Designing a small binder for a bacterial DNA repair methyltransferase

Our target was a bacterial methylated-DNA--protein-cysteine methyltransferase, an enzyme that repairs DNA by moving a stray methyl group onto its own cysteine. The site lay across helices and neighbouring loops, with hydrophobic patches set among charged side chains.

Target sequence: MSSKQPLRHIVVDTMVGPLTIGGDERHIRTVRFGGKGDGDRTRRPDISSLLLDEARSQLDQYFKGSRTRFDLPLLPAGTDFQKRVWRALSEIGYGQVLSYGELAVRLGNVHLARAVGQAANRNPLPIFIPCHRLVGTGGWIGGFAPGEELKRVLLAHEGARGAKSP

The starting binder, 66 residues long: EEDPETPTGGTSREALGRTIRRQIRRAKAAGDRRRLRELRAIAHAALAYRFISRRTFRRLIRLLNQ

A model of the two together, with the target as the first chain:
């Protein structure tokens, strides 16, 4: 089977602004904050358009509050360590947070906290892989590649108040 | 890596199958017959490319025929 399909993109308008989502015929590969309202130029539906339509639907449900988990064929590109971090991020539940150190402990070594933060910052699929749920200690929200204000909006949307908030 | 794992668990093939199923259910709920024809064609393409299993394909076709 071919693994070199060109990415198709859509722009999804959300409460955090437009999101540009890229996918091929098997996977959703990228999410970027921003973008212009480029419509699907092809009129013939294909697997990639189906995947992008589903991604749009799940994002709409998420921002409306009716979805707390994403179920999409995600395939982020990265190193083995980055993928371990992104998988661990995906296990942090909606409305929950972990500190960089806590996630590092889950990966086997608290001293990985800085490296965990760097990997999270390079997440190619924000929101779908919830890097916004990784925070600093003592009330510090931590970095977020699209900007700390967007991170605050996402956390507030989820009602996140810390590890033990309902 | 013929069927890589997704970060949210399970395999890419399984996630794609579930995605197609959701789209079919949505189109049925909307009474969108054109979309259902498109989804049938997409299911056939996904099987032909081996992106979904034969078992998944049969399930999707059964749902489309309901």
């Amino acid at each position: 089977m071919s693994s070199k399909q060109p990415l198709r993109h859509i722009v999804v308008d959300t409460m955090v602004g437009p999101l540009t989502i890229g996918g091929d015929e098997r996977h959703i590969r990228t999410v970027r904050f921003g973008g212009k309202g480029d419509g699907d130029r092809t009129r013939r539906p294909d697997i990639s358009s189906l995947l992008l339509d589903e991604a749009r639907s799940q994002l709409d449900q998420y921002f409306k509050g009716s979805r707390t988990r994403f179920d999409l064929p995600l395939l982020p590109a990265g190193t083995d360590f980055q993928k371990r971090v992104w998988r661990a991020l995906s296990e942090i539940g909606y409305g929950q947070v972990l500190s960089y150190g806590e996630l590092a402990v889950r990966l086997g070594n608290v001293h990985l906290a800085r490296a965990v933060g760097q990997a999270a910052n390079r997440n190619p699929l924000p929101i779908f892989i919830p890097c916004h749920r990784l925070v600093g200690t003592g009330g510090w929200i931590g970095g977020f590649a699209p900007g700390e204000e967007l991170k605050r909006v996402l956390l507030a949307h989820e009602g996140a108040r810390g590890a033990k908030s309902p | 890596e013929e069927d890589p794992e997704t970060p949210t668990g399970g395999t890419s093939r399984e996630a794609l199958g579930r995605t197609i199923r959701r789209q079919i259910r949505r189109a049925k709920a909307a009474g969108d017959r054109r979309r259902l024809r498109e989804l049938r064609a997409i299911a056939h393409a996904a099987l032909a490319y081996r992106f979904i299993s034969r078992r998944t394909f049969r399930r999707l076709i059964r749902l489309l025929n309901q």

All the structures and binding effects here were predicted by computer, and none was measured. Each variant was compared with the baseline, the best design up to that point.

We began with Ser12Tyr, in the binder's first helix, where serine lay against the target's His27 and hydrogen-bonded to it. The predicted verdict was a loss. No reliable pose emerged, so we could only suspect that the large ring fitted poorly where a small hydroxyl had served.

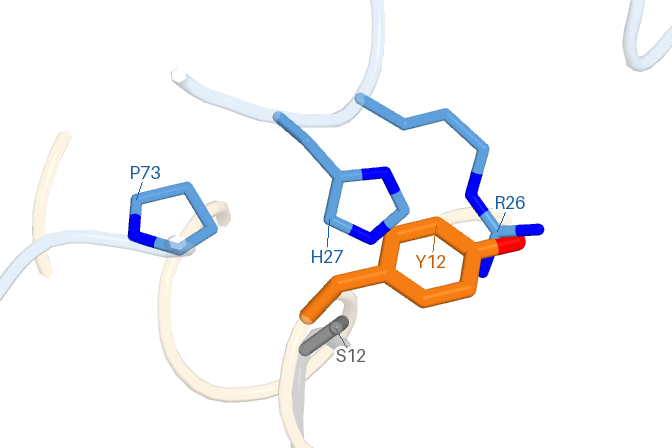
Ser12Tyr laid onto the earlier pose near the target's Arg26, His27 and Pro73, with the old side chain gray, the new one orange and target residues blue. Each close-up shows one of several predicted models, with close polar atoms joined by dashes; a bond that most other predictions lack is treated as absent in the text.

Further along that helix came Arg18Ala. The arginine rested on the target's Asp71 and formed a salt bridge with it. With this swap, affinity was expected to fall steeply. The binder could not be placed with confidence, plausibly because alanine offered neither the charge nor the reach to engage the aspartate.

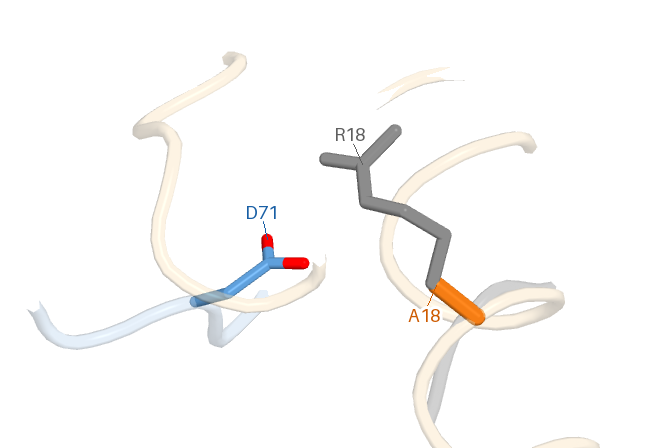
Arg18Ala laid onto the earlier pose beside the target's Asp71.

Thr8Phe changed the binder's opening loop, where threonine only grazed the target's Phe70, Leu72, Leu74, Ser90 and Phe128. The modelled hold became tighter. Phenylalanine settled against Phe70, Asp71, Leu74, Ser90 and Phe128, although the binder's Thr6 left the target's Pro73. The ring probably filled a largely hydrophobic patch that threonine was too short to use. This became the baseline.

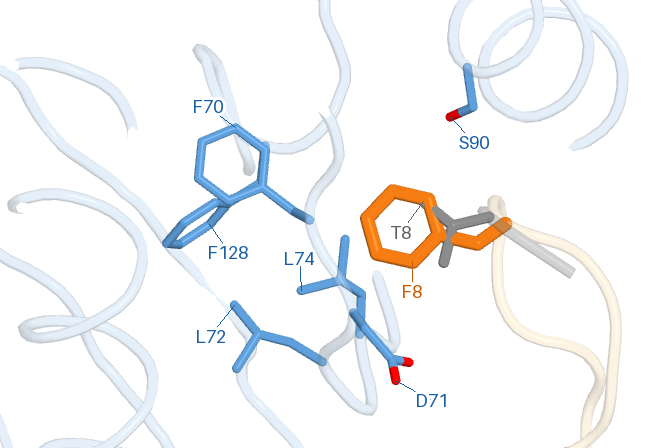
Thr8Phe among the target's Phe70, Asp71, Leu72, Leu74, Ser90 and Phe128.

Next was Leu16Trp, in the first helix, where leucine touched the target's Ile47, Leu51 and Pro73. The predicted result was an improvement in binding. Tryptophan kept those partners, added the target's Leu50 and Arg26, and hydrogen-bonded to that arginine's backbone, while the binder's Thr19 lost touch with Leu51. A broad ring carrying its own hydrogen-bond donor seemed to suit a greasy surface with a polar edge. The swap was carried forward.

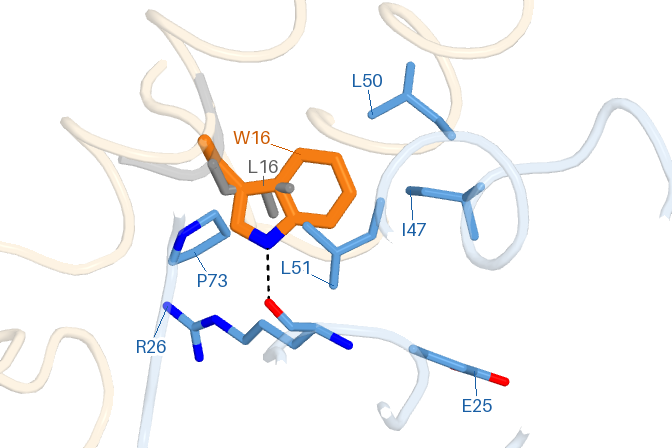
Leu16Trp with the target's Arg26, Ile47, Leu50, Leu51 and Pro73.

The binder had an Arg26 of its own, salt-bridged from the first helix to the target's Glu54. For Arg26Leu, the computed verdict was a loss. Leucine merely brushed the target's Ser57, and a bridge gained between the binder's Arg35 and the target's Asp53 apparently could not make up for the missing charge pair.

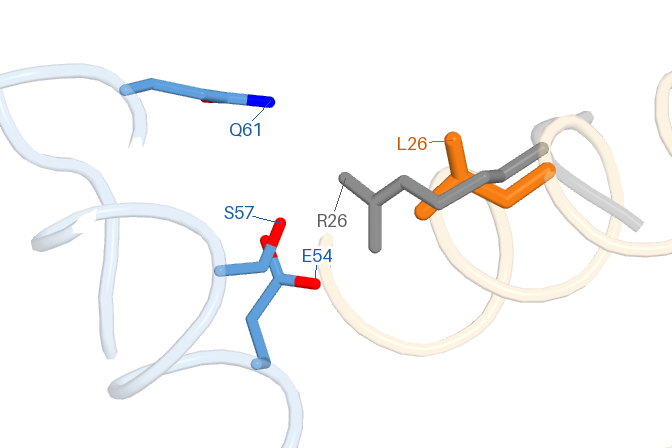
The binder's Arg26Leu near the target's Glu54, Ser57 and Gln61.

In the second helix, Ala45Gln replaced a residue that scarcely reached the target's Ile47. Affinity was predicted to increase. Glutamine made the same faint contact, so the contacts did not explain the gain. It joined the baseline.

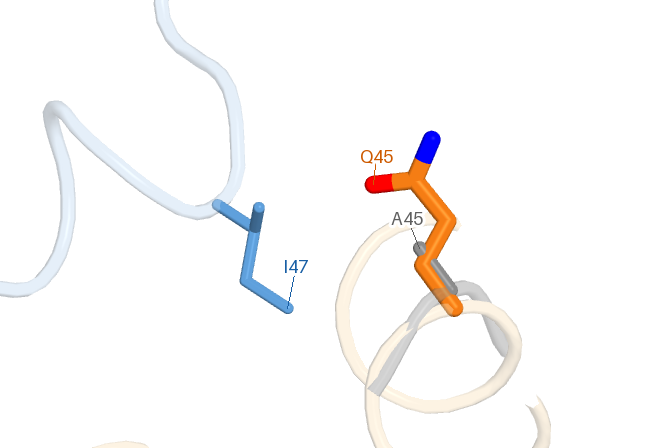
Ala45Gln beside the target's Ile47.

Phe51Arg altered the loop after that helix, where phenylalanine lay against the target's Glu25, Arg26 and Ile47. The computed hold loosened. Arginine hydrogen-bonded to the backbone of Glu25, but it lost Ile47 and brought a positive charge up against the target's Arg26. Repulsion and the missing ring were the likely costs.

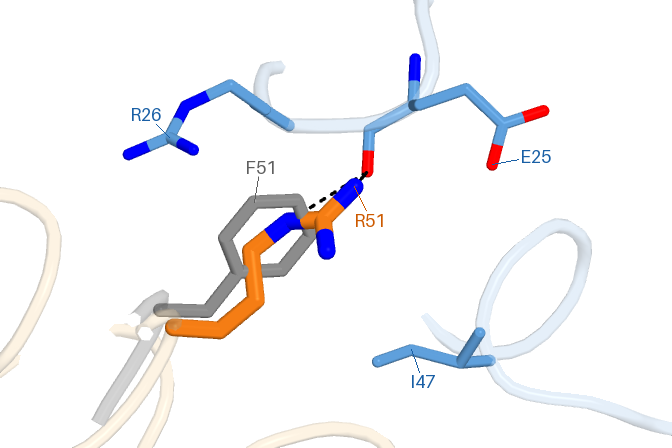
Phe51Arg with the target's Glu25, Arg26 and Ile47.

Arg34Ala removed a second-helix side chain that had no lasting contact with the target. Predicted binding was essentially unchanged. Alanine made no steady contact either, as one would expect outside the interface, and the baseline stayed as it was.

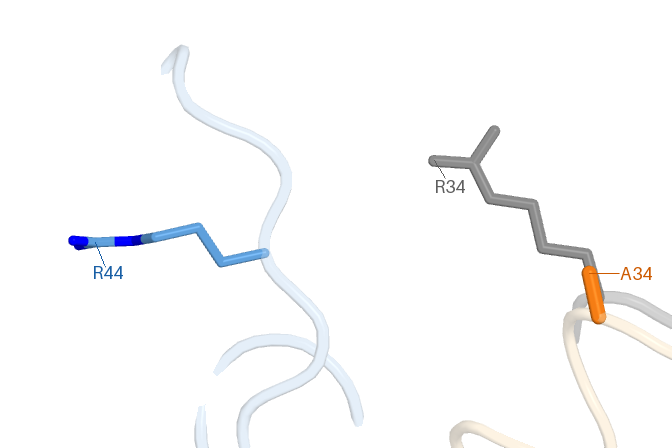
Arg34Ala, shown with the target's Arg44.

With Arg18Met we returned to the binder arginine that leaned on and paired with the target's Asp71. The predicted verdict was a heavy loss, with no dependable pose. Methionine is long and flexible but uncharged, so together with alanine it suggested that this position needed the positive charge, and that length alone would not do.

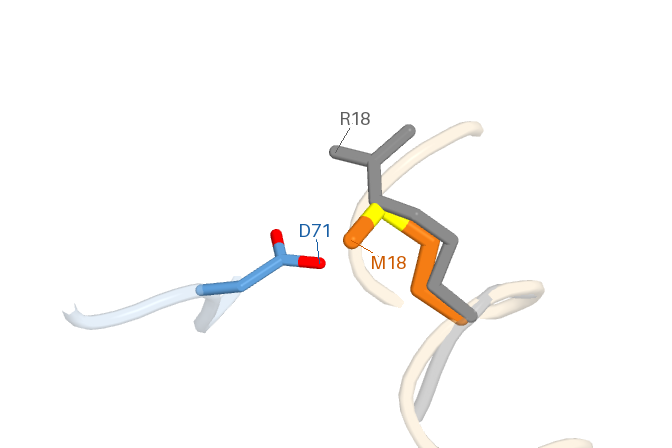
Arg18Met laid onto the earlier pose beside the target's Asp71.

Ser12Ala took away the binder hydroxyl that bonded to the target's His27. Affinity was expected to decrease. Alanine only skimmed His27 and Pro73. Since both a larger and a smaller residue had fared worse, serine's well-placed hydrogen bond was probably what counted.

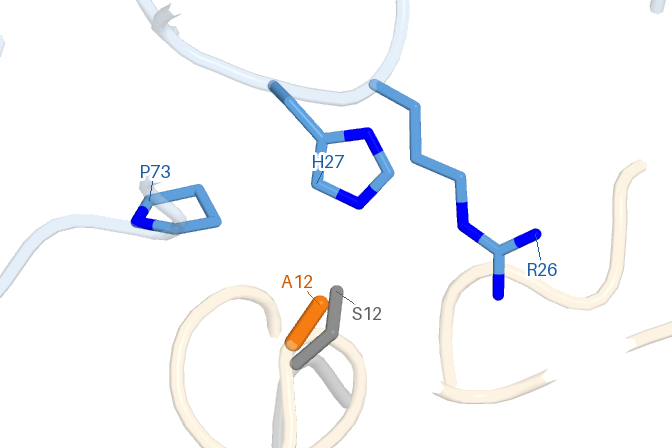
Ser12Ala near the target's Arg26, His27 and Pro73.

Arg35Val fell in the second helix, where the baseline's arginine made only glancing contact with the target's Pro45 and Leu50. The modelled hold was neither clearly tighter nor looser. Valine nestled against Pro45, and the binder's Thr19 picked up the target's Leu50 and Leu51, but these additions seemed to matter little. The swap was not kept.

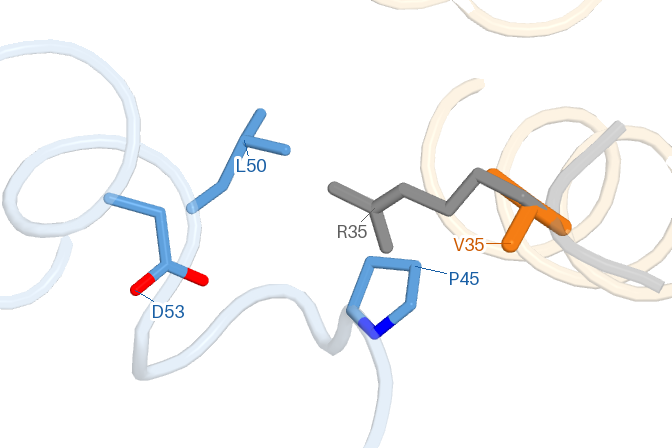
Arg35Val near the target's Pro45, Leu50 and Asp53.

Later in that helix, Tyr49Arg replaced a ring resting on the target's Ile47. The computed result was better binding. Arginine gave up that contact and formed a salt bridge with the target's Glu25, and pairing with this acidic loop residue was evidently worth more. This became the new baseline.

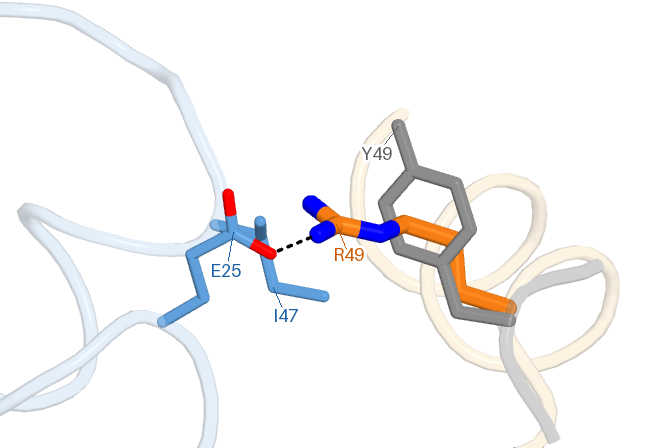
Tyr49Arg with the target's Glu25 and Ile47.

Back in the opening loop, Pro7Gln changed a residue tucked against the target's Leu74, Pro76 and Ile129. The predicted verdict was a large loss. Glutamine barely reached the target's Arg87, and the binder's Phe8 took up contacts with the target's Pro76, Trp86 and Arg87. The binder's Asp3, Pro4 and Glu5 lost their respective partners, the target's Arg26, Leu75 and Arg87. Proline had probably both covered a hydrophobic spot and held the loop in shape.

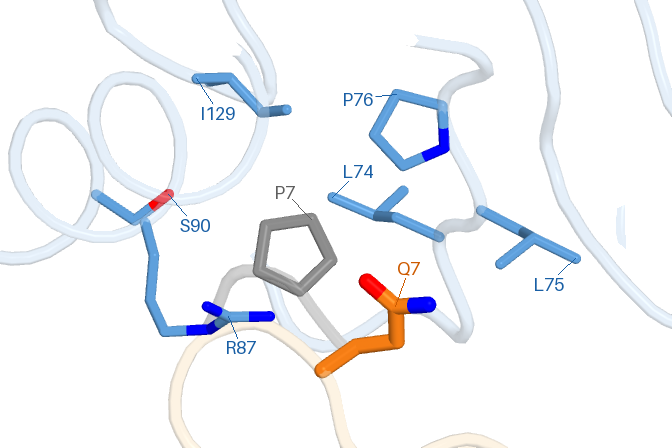
Pro7Gln near the target's Leu74, Leu75, Pro76, Arg87 and Ile129.

Trp16Leu restored the binder's original residue, replacing the ring that spanned the target's Arg26, Ile47, Leu50, Leu51 and Pro73. Affinity was predicted to drop. Leucine held only Leu51 and could not make the backbone hydrogen bond. This mirrored the earlier comparison and suggested that tryptophan still mattered in the updated baseline.

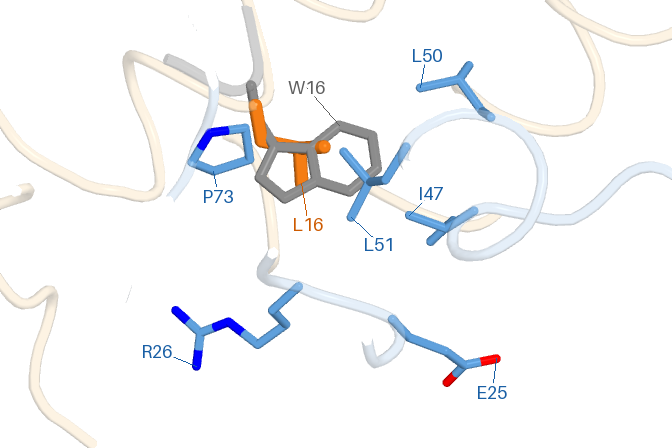
Trp16Leu with the target's Arg26, Ile47, Leu50, Leu51 and Pro73.

Gly9Leu added a side chain in the opening loop, where glycine lightly touched the target's Arg87. The computed hold became much looser. Leucine did pack against the target's Arg87 and Ser90, but the binder's Phe8 moved toward the target's Pro76, Lys83 and Trp86, and the binder's Asp3, Pro4 and Glu5 again lost their partners. The loop likely needed glycine's small size or backbone freedom, so a local contact came at its neighbours' expense.

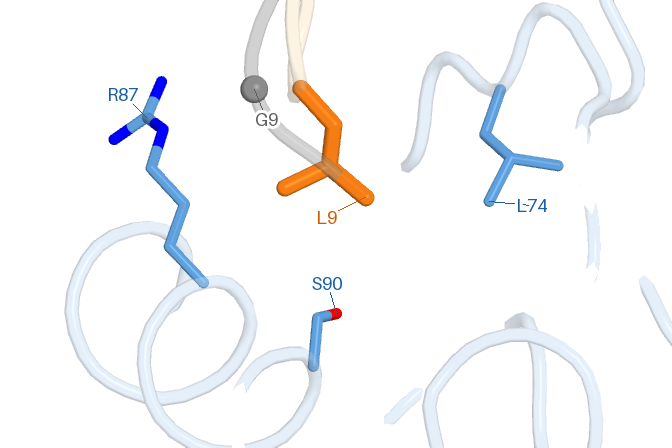
Gly9Leu near the target's Leu74, Arg87 and Ser90.

Phe51Arg then came up on the current baseline, with the binder's ring still against the target's Glu25, Arg26 and Ile47. The predicted result was a loss of binding. This time arginine kept Ile47, but it again sat close to the target's Arg26, whose salt bridge to the binder's Asp3 disappeared. Like charges side by side were common to both attempts, making repulsion a reasonable explanation.

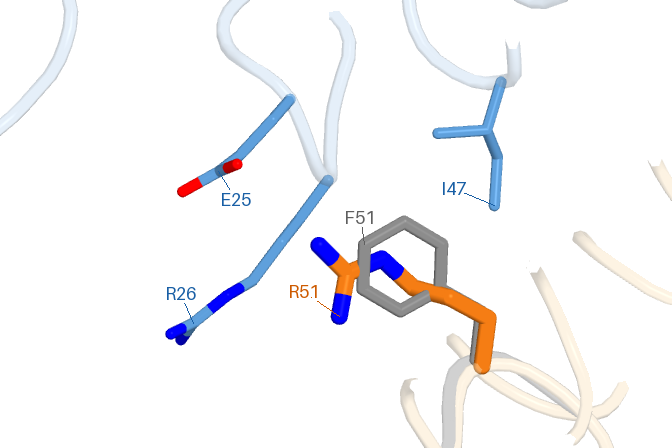
Phe51Arg beside the target's Glu25, Arg26 and Ile47.

Trp16Gln exchanged the binder tryptophan, with its wide hydrophobic footprint and its bond to the backbone of the target's Arg26, for a polar side chain. The computed verdict was a severe loss. Glutamine preserved that bond and touched the target's Arg26 and Pro73, but abandoned Ile47, Leu50 and Leu51. Since leucine had cost less, hydrophobic coverage appeared to matter more than the hydrogen bond, and tryptophan supplied both.

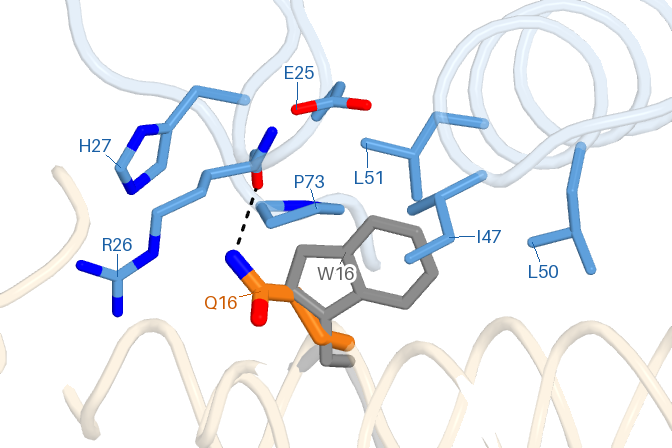
Trp16Gln with the target's Arg26, Ile47, Leu50, Leu51 and Pro73.

The best design overall therefore carried Thr8Phe + Leu16Trp + Ala45Gln + Tyr49Arg. It was predicted to bind far better than the start, with a confidently modelled interface.

Its sequence: EEDPETPFGGTSREAWGRTIRRQIRRAKAAGDRRRLRELRAIAHQALARRFISRRTFRRLIRLLNQ

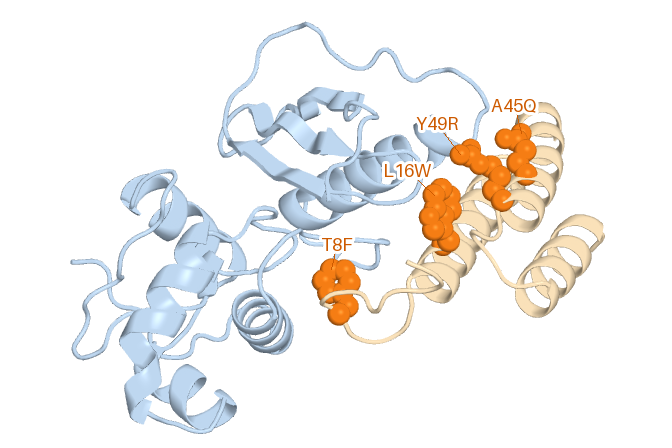
The final complex, with the target pale blue, the binder pale orange and the side chains that differ from the start as orange spheres.

So what did this target want? The predictions favored large aromatic side chains on its hydrophobic patches: binder Phe8 by the target's Phe70 and Leu74, binder Trp16 across Ile47, Leu50, Leu51 and Pro73, and binder Phe51 by Ile47 and Arg26. They favored arginines at binder positions 18, 26 and 49, facing the target's Asp71, Glu54 and Glu25 respectively, with position 18 especially sensitive. They also favored the binder's Ser12 for its bond to the target's His27, and Pro7 and Gly9 to keep the opening loop seated.

Glutamine was preferred at binder position 45 for no visible reason, while positions 34 and 35 tolerated the swaps tried. The changes to avoid, on these predictions, were stripping the charge from those salt bridges, shrinking position 16 or making it polar, disturbing the proline and glycine around Phe8, and putting a positive charge at position 51 beside the target's Arg26.